User: What chemical problem does this site on a PqqD family protein from Rhodobacterales pose for a nanobody?

Advisor: It combines a strand's exposed backbone, hydrophobic side chains and acidic helices. A binder must cover nonpolar surface while replacing the hydrogen bonds that polar groups make with water. All structures and outcomes here are model predictions, and experiments might show different binding effects.

User: Here are the sequences, numbered sequentially rather than by an antibody scheme.

Target: MKEDIMRYERSANMMVAEMDGDLVMMDIDQGSYFAINPVGGHLWQQLETPQTLAGLVESVTKAFATDDASQVKTDVEGFLADMAHNNLIREIRA

Starting nanobody: QVQLQESGGGLVQAGGSLRLSCAASGTISSLSLMGWYRQAPGKEREFVATIARGGTTYYADSVKGRFTISRDNAKNTVYLQMNSLKPEDTAVYYCAVSRLLRRINGGDYAYWGQGTQVTVSS

Each mutant is compared with the parent, the best design so far. What does p.Arg102Ile do in the nanobody's CDR3?

Advisor: Arg102 forms a salt bridge with target Asp22 and lies against target Ala35, pairing backbones with it. The mutant scores far below the parent, with no reliable binding mode. Losing the charge may matter, as may crowding the paired backbone with a branched side chain.

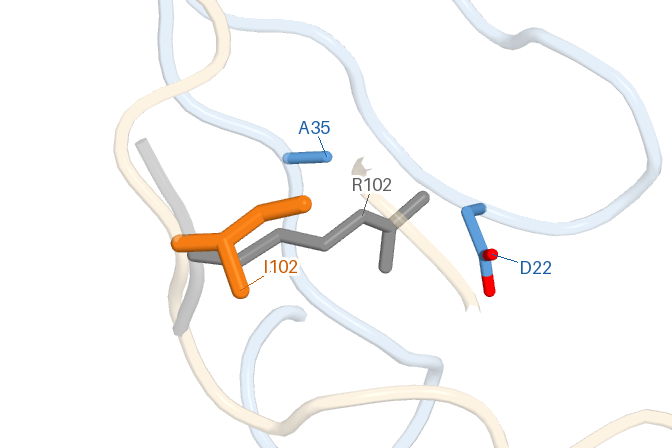
The p.Arg102Ile site with target Asp22 and Ala35, showing the old side chain in gray, the new in orange and target residues in blue. Only one of the repeated predictions is pictured each time, with dashes for its possible hydrogen bonds; the text counts only contacts that most of the models share.

User: What about p.Leu31Arg, p.Leu101Lys and p.Arg102Ser together?

Advisor: CDR1's Leu31 touches target Val39 and Asp75, and its backbone bonds to target Asn37. Leu101 nestles among target Phe34, Ile36, Phe79, Asp82 and Met83, while Arg102 bridges to Asp22. Predicted affinity decreases sharply, and the placement is uncertain. Burying charges in nonpolar sites is probably costly, though no change is isolated.

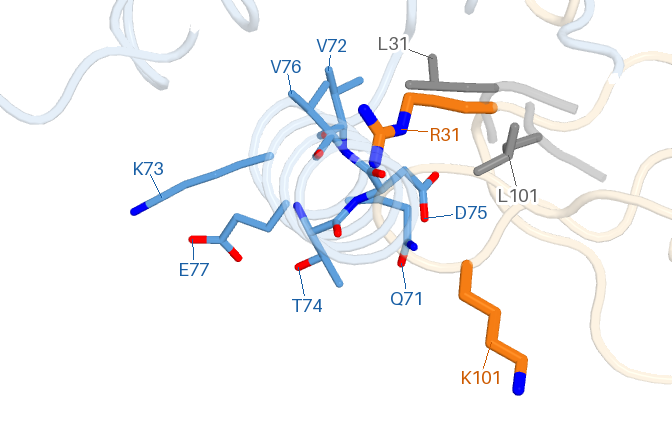
The p.Leu101Lys and p.Leu31Arg changes overlaid on the parent's pose, with target Val72, Asp75 and Val76.

User: And p.Leu33Ala, p.Arg103Pro and p.Ile104Pro?

Advisor: Leu33 rests on target Asn37 and Pro38. Arg103 hydrogen-bonds to target Ser32 and touches Phe34; Ile104 pairs backbones with target Tyr33 and contacts Phe34 and Ala35. This mutant ranks lower, without a dependable pose. Proline lacks an amide hydrogen, so strand pairing may suffer.

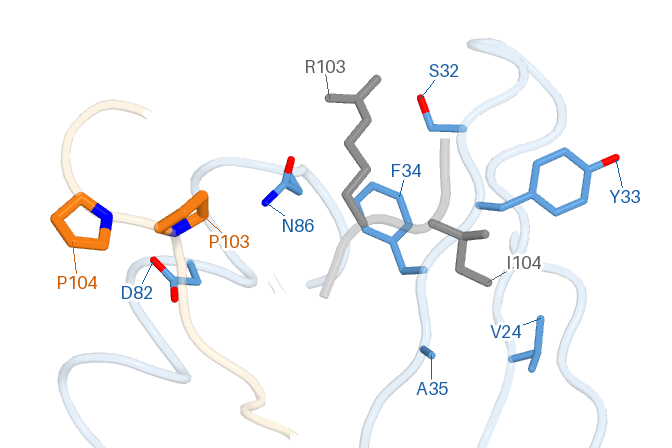
The p.Ile104Pro and p.Arg103Pro changes overlaid on the parent's pose, with target Ser32, Tyr33 and Phe34.

User: How do p.Ser29His, p.Ile104Tyr and p.Asn105Phe fare?

Advisor: Ser29 hydrogen-bonds to target Asp75, Ile104 lines the target strand, and Asn105 bonds to the backbone of target Gly31 and Tyr33. The mutant scores level with the parent, which stays. His29 keeps the Asp75 bond, Tyr104 retains the pairing and reaches target Val24, and Phe105 leans on Tyr33. Added packing may offset lost hydrogen bonds.

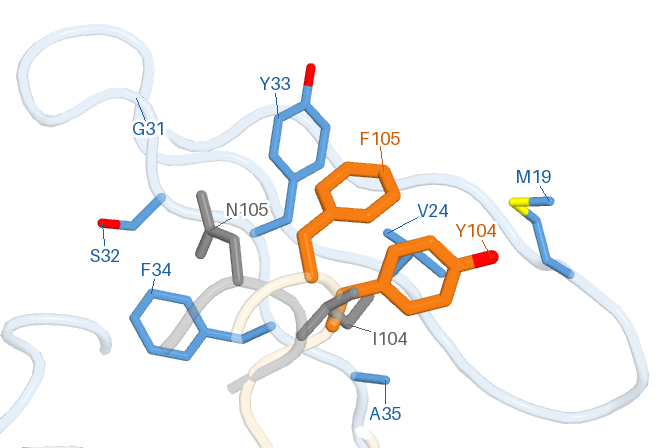
The p.Ile104Tyr and p.Asn105Phe changes with target Val24, Gly31 and Tyr33.

User: What happens with p.Leu100Val?

Advisor: Leu100 pairs backbones with target Asn37 and touches Val39 and Phe79. Predicted affinity increases, making this the new parent. Val100 keeps the pairing and Phe79, trading contact with Val39 for Asn37, while binder Leu31 gains target Val76. A shorter side chain may let both loops settle closer.

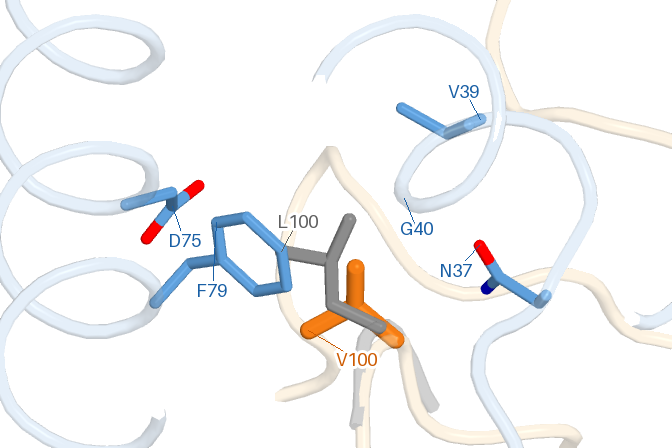
The p.Leu100Val change with target Asn37, Val39 and Phe79.

User: And p.Leu101Ile?

Advisor: Leu101 occupies the hollow around target Phe34, Ile36, Phe79 and Met83. The mutant is inferior by the score. Ile101 reaches target Leu88 but loses Phe79 and Met83, and the nanobody shifts, breaking binder Ser30's bonds to target Asp75 despite new contacts elsewhere. Shape appears to matter as well as hydrophobicity.

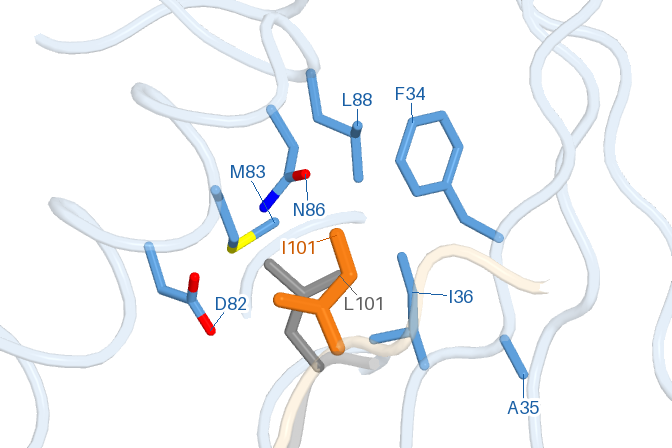
The p.Leu101Ile change with target Phe34, Ile36, Met83 and Leu88.

User: What about p.Leu31Met with p.Tyr58Lys?

Advisor: Leu31 now covers target Val39, Asp75, Val76 and Phe79, and CDR2's Tyr58 lies on target Pro38. The pair ranks lower. Met31 preserves leucine's contacts, but Lys58 finds no lasting partner, and binder Asn105 loses its hydrogen bonds to the target. Losing the ring against Pro38 is a plausible but unisolated cause.

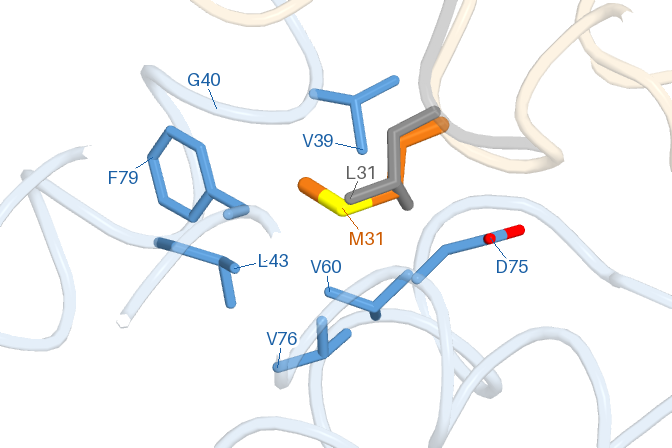
The p.Leu31Met change with target Val39, Asp75, Val76 and Phe79.

User: And p.Ser32Gly with p.Tyr58Phe?

Advisor: Binder Ser32 only grazes target Asn37, while Tyr58 meets target Pro38. The mutant scores far below the parent, and no trustworthy complex emerges. The contacts don't explain so large a drop; glycine might loosen CDR1, or tyrosine's hydroxyl might matter.

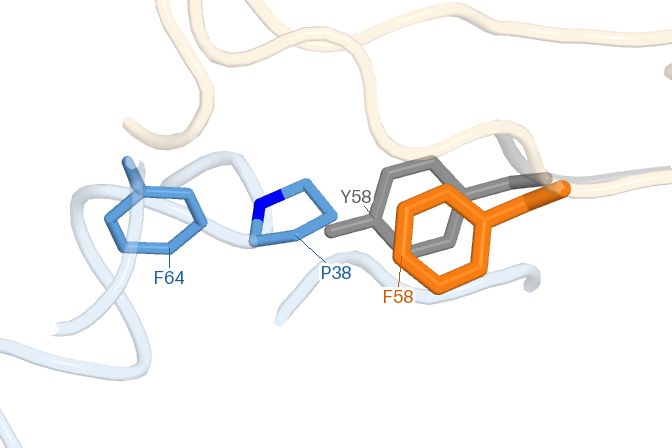
The p.Tyr58Phe change overlaid on the parent's pose, with target Pro38 and Phe64.

User: What does p.Arg103Trp do?

Advisor: Arg103 bonds to target Ser32 and lies on Phe34. Predicted affinity is essentially unchanged, so the parent stays. Trp103 presses against both residues, suggesting that a broad ring can substitute for the hydrogen bond.

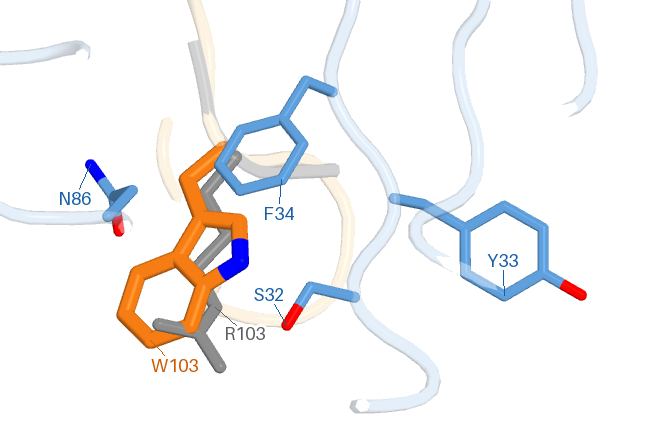
The p.Arg103Trp change with target Ser32 and Phe34.

User: And p.Leu101Pro?

Advisor: Leu101 reaches into the hollow between target Phe34 and Phe79. The mutant ranks far lower, with no credible pose. Proline probably underfills the hollow and constrains the loop, consistent with a need for leucine's shape.

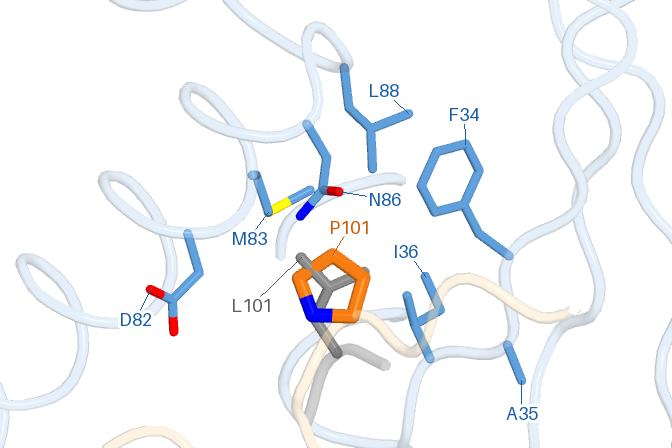
The p.Leu101Pro change with target Phe34, Ile36 and Met83.

User: How about p.Ser98Phe with p.Val100His?

Advisor: Both original residues hydrogen-bond to target Asn37 through their backbones, and Val100 also touches Phe79. By the score this mutant is greatly inferior, and its docking is unresolved. Either ring could crowd the approach to Asn37.

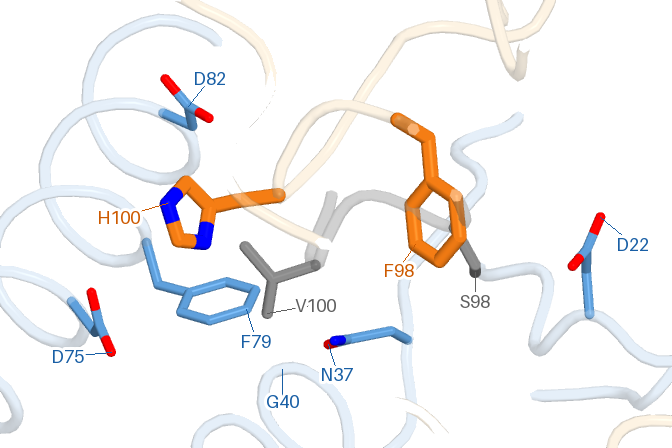
The p.Val100His and p.Ser98Phe changes with target Asn37 and Phe79.

User: And p.Ser98Gly?

Advisor: Ser98 contributes a backbone bond to target Asn37. The mutant ranks about even and is not kept. Gly98 has no persistent contact, and binder Asn105 loses its bond to target Tyr33, but Leu101 gains target Leu88. The serine seems dispensable.

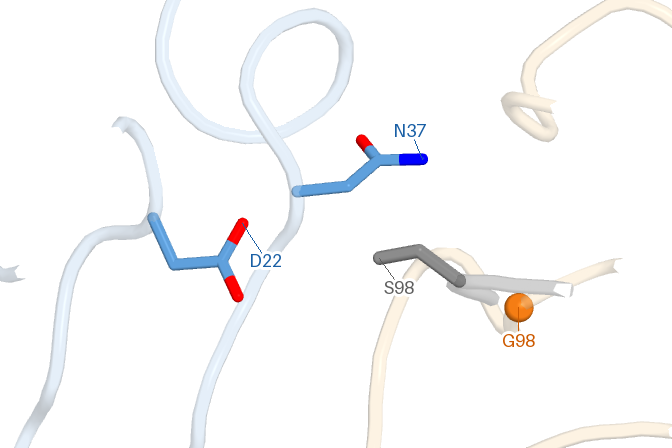
The p.Ser98Gly change with target Asp22 and Asn37.

User: What about p.Tyr59Ile with p.Ser98Asp?

Advisor: CDR2's Tyr59 makes no stable target contact, and Ser98 bonds to target Asn37. The mutant scores above the parent and replaces it. Ile59 remains unengaged, while Asp98 keeps the backbone bond but sits near target Asp22, a like charge. The contacts don't account for the gain.

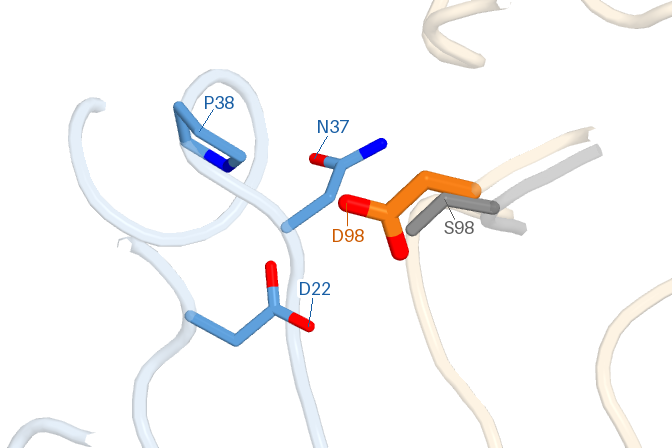
The p.Ser98Asp change with target Asp22, Asn37 and Pro38.

User: And p.Ser29His, p.Ala52Ile and p.Arg103Thr?

Advisor: In this parent, Ser29 brushes target Asp75, CDR2's Ala52 skims target Phe64, and Arg103 touches target Phe34 and bonds to Asn86. Predicted affinity decreases greatly. His29 is unengaged, Ile52 meets Asp75, and Thr103 retains only Phe34. Binder Asp98 and Arg99 lose target Asn37, and Tyr58 loses Pro38. Extra bulk at 52 may displace the interface, though the changes cannot be separated.

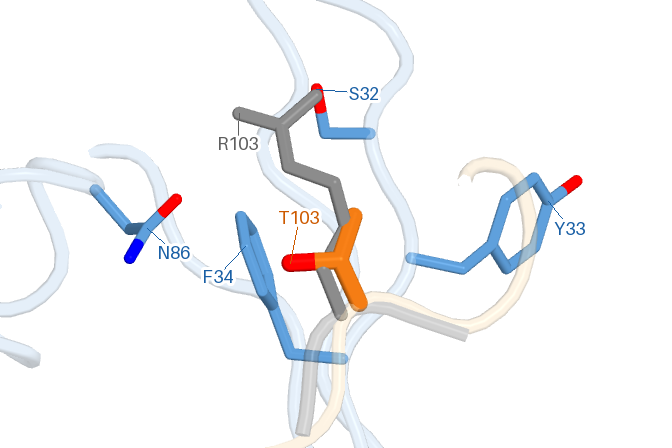
The p.Arg103Thr change with target Phe34 and Asn86.

User: What of p.Arg53Tyr, p.Val100Ala and p.Asn105Asp?

Advisor: CDR2's Arg53 has no consistent partner here, Val100 contacts target Asn37 and Phe79, and Asn105 bonds to target Gly31 and Tyr33. The mutant is superior by the score and becomes the parent. Tyr53 hydrogen-bonds to target Asp68, Ala100 keeps the Asn37 pairing and Phe79, and Asp105 retains the Tyr33 bond. The added bond and reduced bulk may both help.

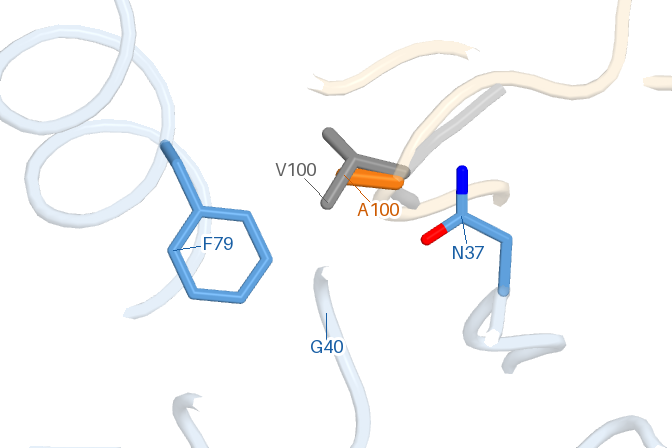
The p.Val100Ala change with target Asn37, Gly40 and Phe79.

User: And p.Leu33Pro with p.Arg103Pro?

Advisor: Leu33 sits on target Pro38, while Arg103 bonds to target Ser32 and Asn86 and touches Phe34. The mutant ranks much lower. Pro33 only grazes target Phe79, Pro103 keeps just Phe34, and the nanobody moves, breaking CDR1's bonds to target Asp75 and Asn37. Either proline could distort its loop.

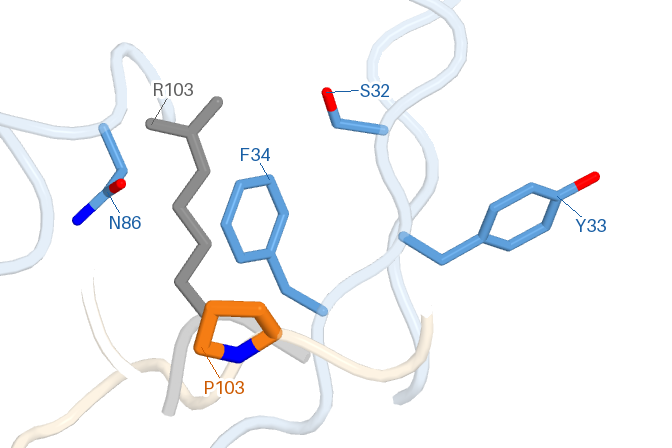
The p.Arg103Pro change with target Ser32, Phe34 and Asn86.

User: Which design comes out best overall?

Advisor: The one carrying p.Arg53Tyr, p.Tyr59Ile, p.Ser98Asp, p.Leu100Ala and p.Asn105Asp. It scores far above the start, with a confidently predicted interface.

Final nanobody: QVQLQESGGGLVQAGGSLRLSCAASGTISSLSLMGWYRQAPGKEREFVATIAYGGTTYIADSVKGRFTISRDNAKNTVYLQMNSLKPEDTAVYYCAVDRALRRIDGGDYAYWGQGTQVTVSS

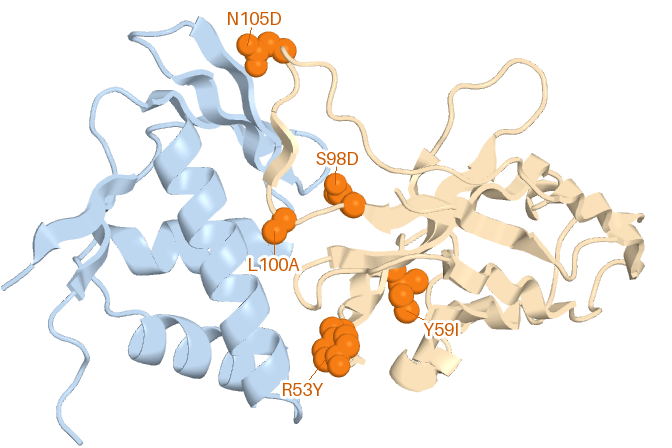
The final complex, with the target pale blue, the binder pale orange and side chains differing from the start as orange spheres.

User: So what does this target want from a binder?

Advisor: The predictions favor a CDR3 whose positions 100, 102 and 104 pair backbones with target Asn37, Ala35 and Tyr33. They favor a small side chain at binder 100, leucine at 101 in the hydrophobic hollow, and arginine at 102, although its salt bridge is absent from the final model. Position 103 accepts arginine or tryptophan against target Phe34.

Around that core, the best design places Leu31 on the target's helices, Ser30 at target Asp75, Leu33 and Tyr58 on target Pro38, and Tyr53 at target Asp68. The predictions disfavor isoleucine at 101 or 102 and proline at 101. On evidence from combined changes, they also argue against other prolines in the contact loops, charges at 31 and 101, and bulk at 52, 98 and 100.